Designing a minibinder against a Castellaniella DUF968 protein

The target is a DUF968 domain-containing protein from Castellaniella, possibly a single domain of it: MMFPKSKPWRSPRHRRLVASLPCAACSIVGYSQAAHPNAGKGLGTKTSDILTFPLCCDRPGVRGCHSLHDQGGKVSREERTALELKYIEKTRASMIWHEWWPAEAEAEYQAAIQPLVRVVHGEAA

The starting design is a 67-residue minibinder: QKLSEKEKRKIKKEAKKIGEKVFAEKIKKSEKKYGKSASKAFDTYLDMLSDAELIKLLKQLKALQNQ

None of these binders has been made or tested, and all structures and binding effects are predictions.

What happens when the starting binder takes Lys26Leu and Ser37Asn? Predicted binding is greatly reduced. Lys26, in the first helix, lies against the target's Trp97, hydrogen-bonds to its backbone and forms a salt bridge with target Glu99. Ser37, in the second helix, hydrogen-bonds to target Arg92. The variant cannot be placed reliably. Leucine can make neither of the lysine's polar bonds, a plausible cause, though the two mutations are not separated.

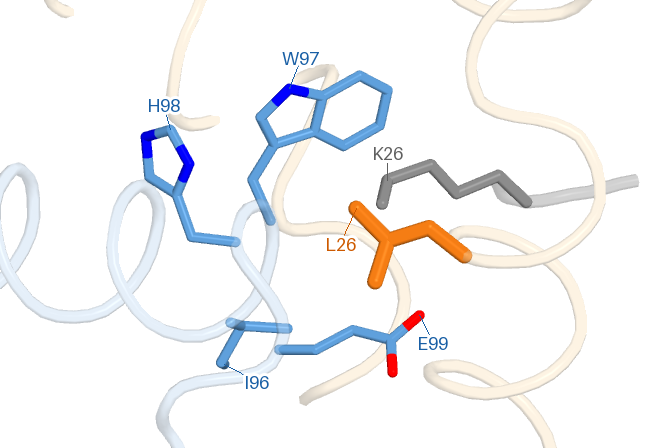
Lys26Leu beside target Ile96, Trp97, His98 and Glu99, with the old side chain gray, the new one orange and target residues blue. The close-ups each come from a single predicted structure, whose polar contacts are dashed; the discussion ignores those that don't recur across predictions.

How does the binder fare with Tyr34Leu, Asp47Ser and Met48Phe? The modelled interaction gets weaker. In the starting design, Tyr34 rests against target Ile96, Trp101 and Glu106 and hydrogen-bonds to the Trp101 backbone. Asp47 grazes target Ser27, while Met48 meets target Ala24 and Lys90. The variant's placement is uncertain, so the loss could reflect the missing ring at 34, the added bulk at 48 or the combination.

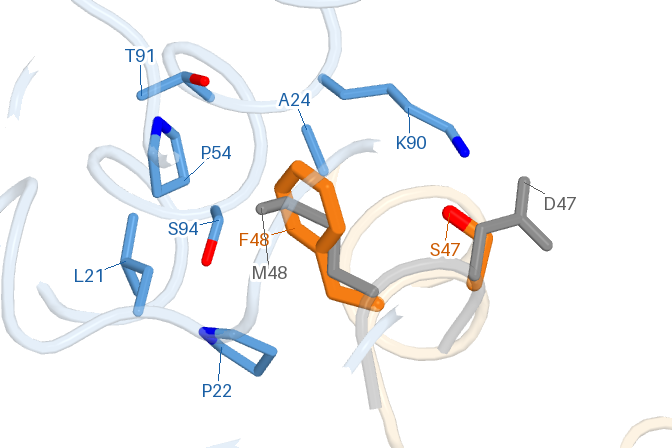
Met48Phe and Asp47Ser, with target Pro22, Ala24, Pro54 and Lys90 among the residues drawn.

What do Phe23Gln, Ala38Glu and Asp47Glu do together? This variant is predicted to bind much more weakly, and no dependable binding arrangement emerges. Binder Phe23 normally lies against target Trp97, while Ala38 and Asp47 only brush target Ile96 and Ser27. Replacing an aromatic ring with an amide and putting a charge near isoleucine could each be costly on a nonpolar surface.

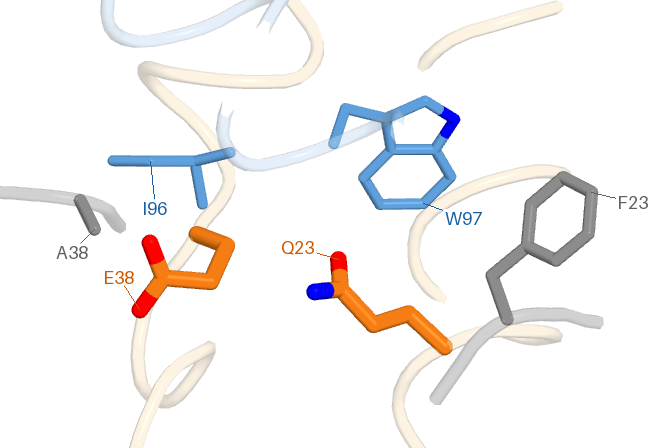
Phe23Gln and Ala38Glu near target Ile96 and Trp97, with the variant laid onto the earlier design's pose.

Does Leu49Val, in the loop after the binder's second helix, make a difference? Predicted binding is essentially unchanged. Leucine makes only glancing contact with target Ser27, and the shorter valine has no consistent partner, suggesting that little rests on this contact.

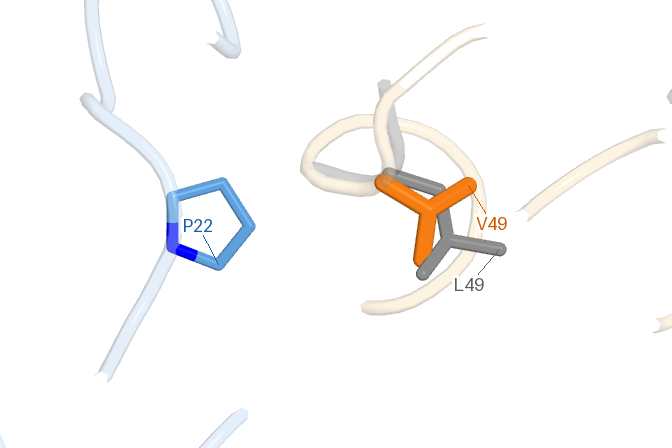
Leu49Val near target Pro22.

What follows from Ser30Gly, Tyr45Asn and Asp47Asn? Predicted binding is reduced, and the model cannot settle where the binder sits. Tyr45 had lain against target Trp97, whereas Ser30 and Asp47 only skimmed target Ile96 and Ser27. Asparagine lacks tyrosine's broad face and glycine tends to loosen a helix, so either might contribute.

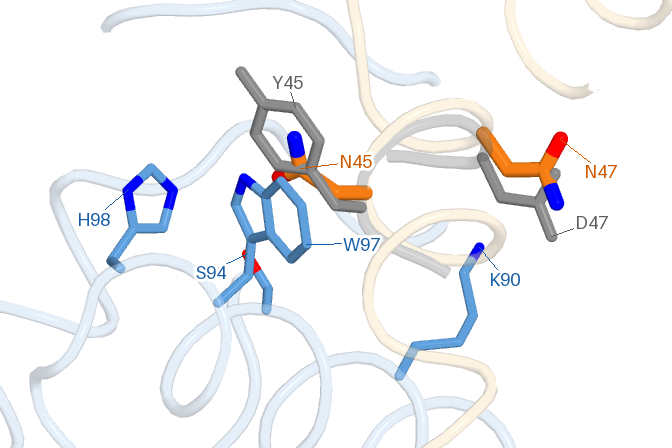
Tyr45Asn and Asp47Asn, with target Lys90, Ser94, Trp97 and His98.

How about Arg9Glu, Thr44Ile and Glu53Asn? The modelled interaction stays about as strong. Binder position 9 has no regular target contact with either charge. Ile44 meets target Lys90 and Ala93 just as threonine does, and Asn53, in the third helix, gives up a faint contact with target Pro22 and Val29. The starting design remains the running best.

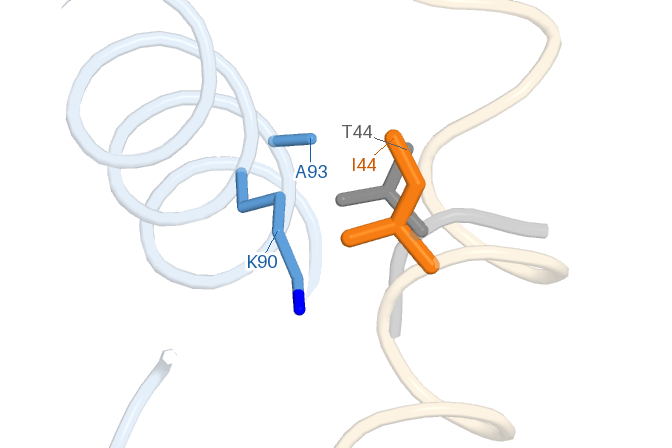
Thr44Ile beside target Lys90 and Ala93.

What is the effect of Ser50Glu in the binder's loop? Predicted binding stays much the same. Serine brushes target Ser27 and Val29, while the longer glutamate settles against Val29, and binder Met48 gains contact with target Pro22. These additions bring no evident benefit, and the mutation is not kept.

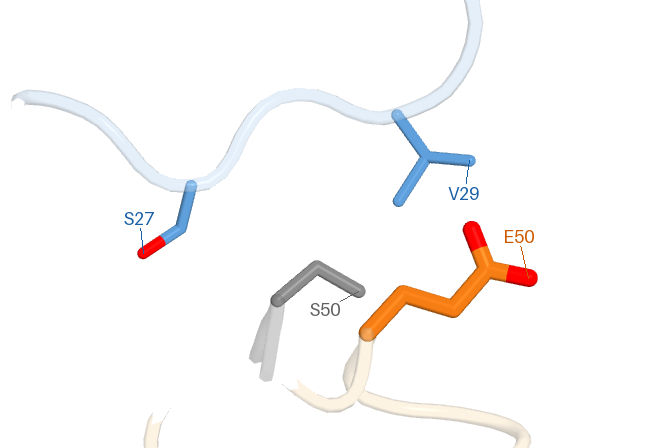
Ser50Glu beside target Ser27 and Val29.

What does Ser30Leu do in the binder's first helix? Predicted binding is improved. Where serine hardly reaches target Ile96, leucine lies against both Ile96 and Trp97, and binder Lys29 gains a salt bridge with target Glu99. The larger nonpolar side chain probably covers this hydrophobic patch more fully. This variant becomes the running best.

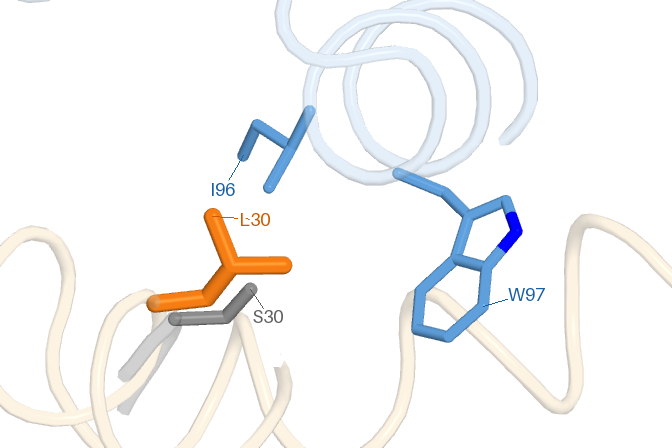
Ser30Leu beside target Ile96 and Trp97.

With Leu30 in place, what comes of Lys26Ala? The modelled interaction gets much weaker, with no trustworthy placement of the binder. In the running best, Lys26 lies along target Trp97 and Glu99 and hydrogen-bonds to the Trp97 backbone. Alanine has neither the reach nor the amino group. Together with the earlier leucine variant, this suggests that the position needs a long side chain with a hydrogen-bonding tip.

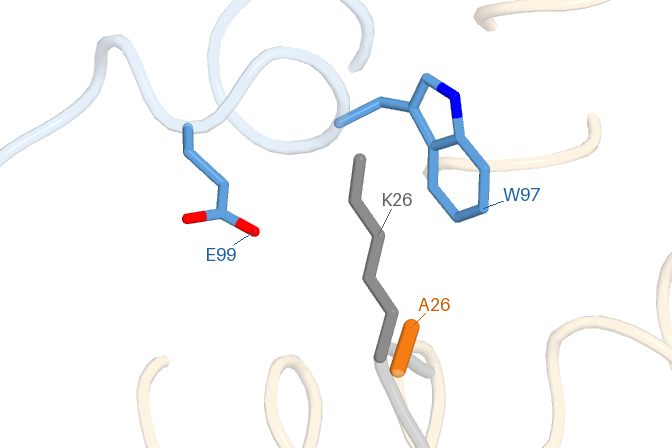
Lys26Ala beside target Trp97 and Glu99.

How do the binder mutations Ala24Pro, Thr44Ile and Tyr45Phe combine? The variant is predicted to bind more weakly than the running best. Ile44 keeps threonine's contacts with target Lys90 and Ala93, and Phe45 keeps tyrosine's with Trp97 and His98 while adding Ser94. These contacts do not explain the loss. Binder position 24 has no lasting contact with the target, but proline there may distort the first helix, which carries several interface residues.

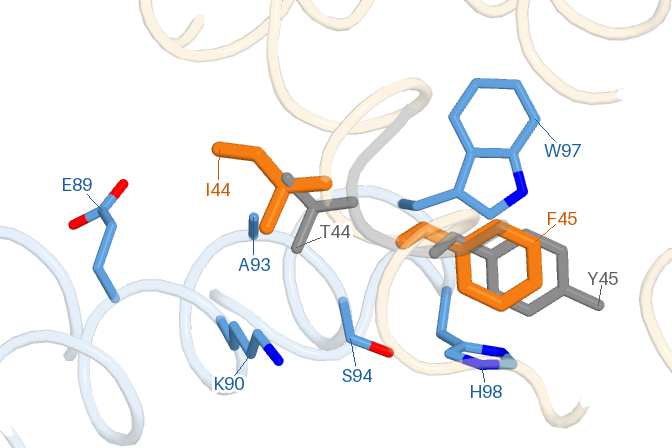
Tyr45Phe and Thr44Ile, with target Lys90, Ala93, Ser94, Trp97 and His98 among the residues drawn.

What happens with Phe42Val in the second helix? Predicted binding falls sharply. Valine still touches target Trp97, as phenylalanine does, but the binder shifts. Its Ile27 loses Trp97 and its Met48 loses target Ala24. New contacts, from binder Lys29 to target Glu99 and binder Glu53 to target Ser27, do not compensate. The large ring seems to help seat both helices around the tryptophan.

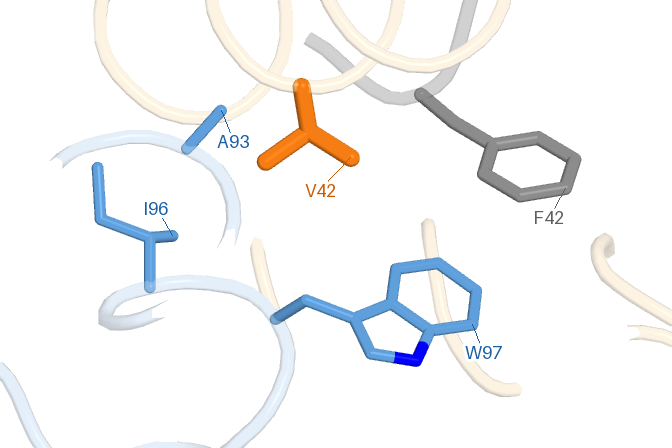
Phe42Val near target Ala93, Ile96 and Trp97, with the old binder laid onto the new pose.

And Tyr34His, in the first helix? The binder is predicted to bind more tightly. Histidine stays against target Ile96 and Trp101 but gives up tyrosine's contact with Glu106 and its hydrogen bond to the Trp101 backbone. Meanwhile, binder Ala41 gains contact with target Trp97. The smaller ring may let the binder settle more snugly, and the hydrogen bond appears dispensable. His34 joins Leu30 in the running best.

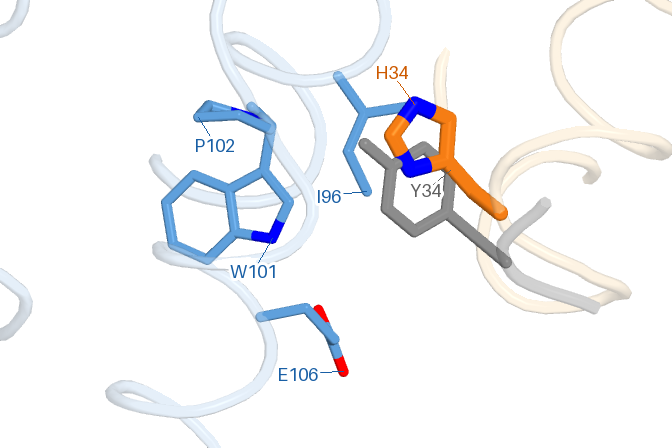
Tyr34His beside target Ile96, Trp101, Pro102 and Glu106.

What does Tyr45Phe do on its own? Predicted binding is effectively unchanged. Both rings lie against target Trp97, so the hydroxyl seems to matter little. This also casts more suspicion on proline in the earlier variant that included Phe45. The running best keeps tyrosine.

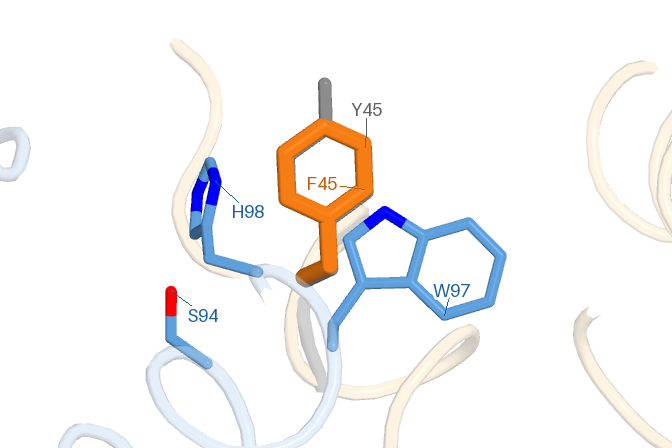
Tyr45Phe beside target Ser94, Trp97 and His98.

How does the binder respond to Phe23Ser? The modelled interaction gets weaker. Serine still touches target Trp97, but a small polar side chain presumably covers much less of it than a phenyl ring does. That reading also fits the earlier variant with glutamine here.

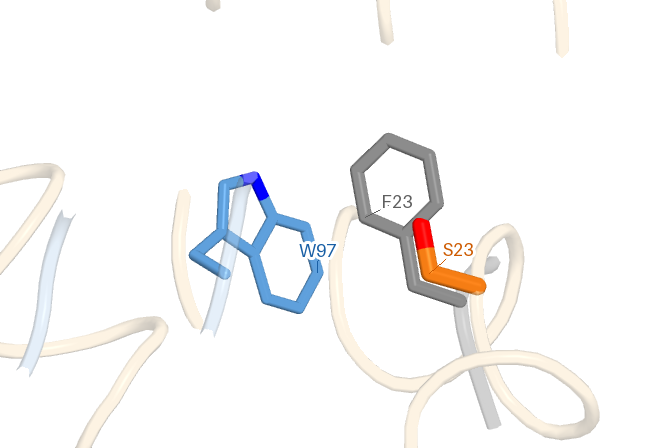
Phe23Ser beside target Trp97.

What is the result of Leu30Arg? Predicted binding is greatly reduced. Arginine retains leucine's contact with target Trp97, hydrogen-bonds to the backbones of Ile96 and Trp97, and forms a salt bridge with Glu99. However, binder Lys26 loses its own hydrogen bond to the Trp97 backbone. The arginine may compete with that lysine while putting charge where a nonpolar side chain fits better, so new polar bonds are no guarantee of a gain.

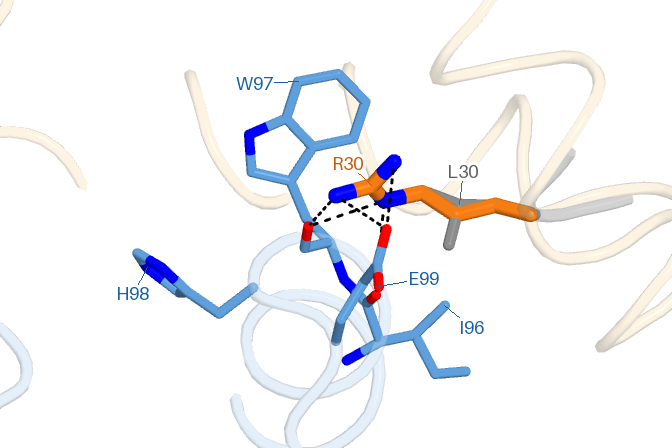
Leu30Arg beside target Ile96, Trp97, His98 and Glu99.

What do Ser37Ala and Leu49Met bring? The modelled interaction gets stronger. Binder position 37 trades its hydrogen bond to target Arg92 for light contact with Arg92 and Ile96, while Met49 grazes target Ser27 as leucine does. The contacts offer no clear explanation. Alanine's preference for helices might help, but neither mutation is tried alone. Both enter the running best.

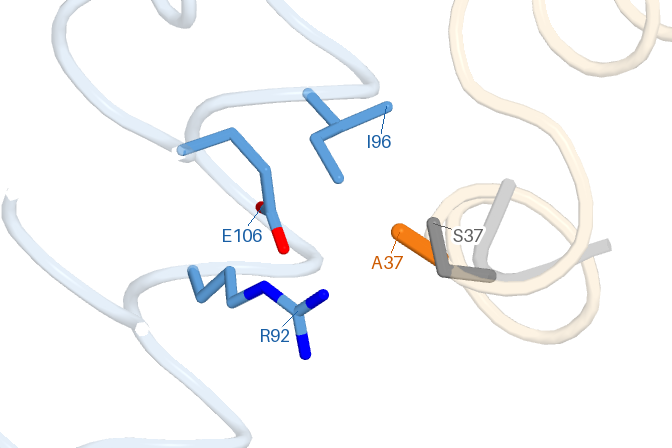
Ser37Ala near target Arg92, Ile96 and Glu106.

How does the pair Lys26Arg and Met48Phe perform? Predicted binding is reduced. Arg26 preserves lysine's contact and backbone hydrogen bond with target Trp97 and adds a salt bridge to Glu99. Phe48 keeps methionine's contacts with target Ala24 and Lys90 and its backbone hydrogen bond to Ser27, while also reaching Pro22, Cys23, Pro54, Thr91 and Ser94. The wider contact could mean crowding, and the earlier variant with Phe48 was also predicted to bind more weakly, but neither isolates it.

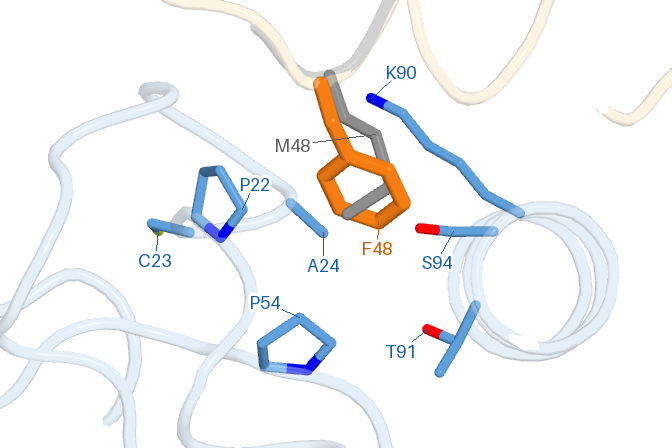
Met48Phe among target Pro22, Cys23, Ala24, Pro54, Lys90, Thr91 and Ser94.

What happens with Lys8Arg, Tyr45Phe and Glu53Asp? The variant is predicted to bind more tightly. Binder position 8 has no stable target contact before or after. Phe45 stays against target Trp97 and adds His98, while Asp53 skims target Val29 and no longer reaches Pro22. Since Tyr45Phe alone made no clear difference earlier, these modest changes do not reveal the source of the gain. All three mutations are carried forward.

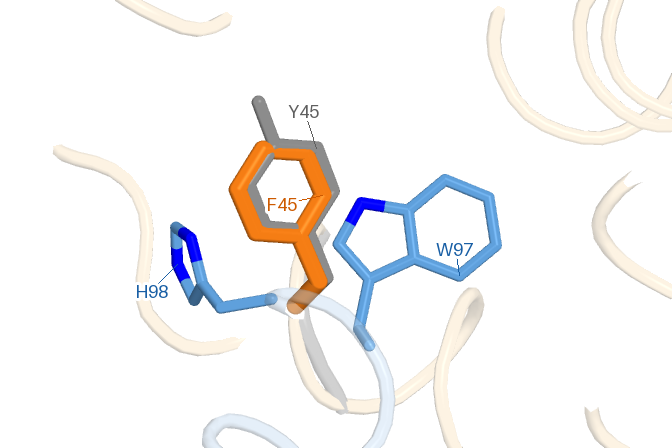
Tyr45Phe beside target Trp97 and His98.

That variant is the best overall, with a confidently modelled interface and far stronger predicted binding than the starting design. It carries Lys8Arg, Ser30Leu, Tyr34His, Ser37Ala, Tyr45Phe, Leu49Met and Glu53Asp: QKLSEKERRKIKKEAKKIGEKVFAEKIKKLEKKHGKAASKAFDTFLDMMSDADLIKLLKQLKALQNQ

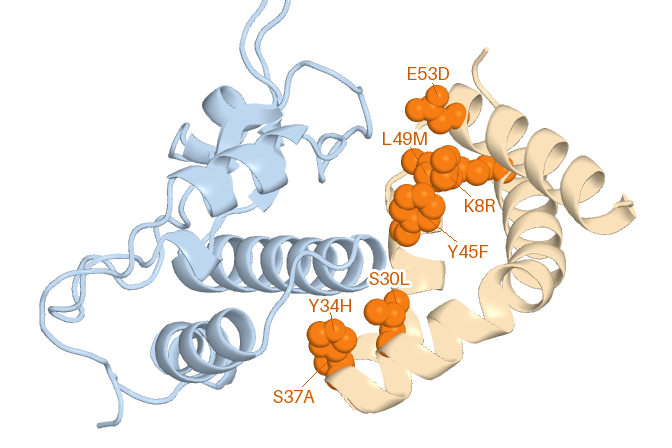
The whole final complex, with the target pale blue, the binder pale orange and side chains that differ from the start shown as orange spheres.

What does this target want from a binder? The predictions favor a largely nonpolar enclosure for its Trp97 and neighboring Ile96, built from binder Phe23, Ile27, Leu30, Ala41, Phe42 and Phe45. They favor large rings at 23 and 42, leucine at 30, and either phenylalanine or tyrosine at 45. At the rim, they favor Lys26 bonding to the Trp97 backbone, with Lys29 paired to target Glu99, and the compact ring of His34 against target Ile96 and Trp101. Binder Thr44 and Met48 extend the interface over target Lys90, Ala93 and Ala24, while the loop positions 49 and 50 seem tolerant.

The predictions argue against shrinking the rings at 23 and 42, stripping the polar tip from 26 and putting arginine at 30. Less certainly, because these came with other mutations, they disfavor proline in the first helix and phenylalanine at 48. Close nonpolar cover of the target's Trp97, with the Lys26 hydrogen bond intact, appears to matter more than adding polar bonds.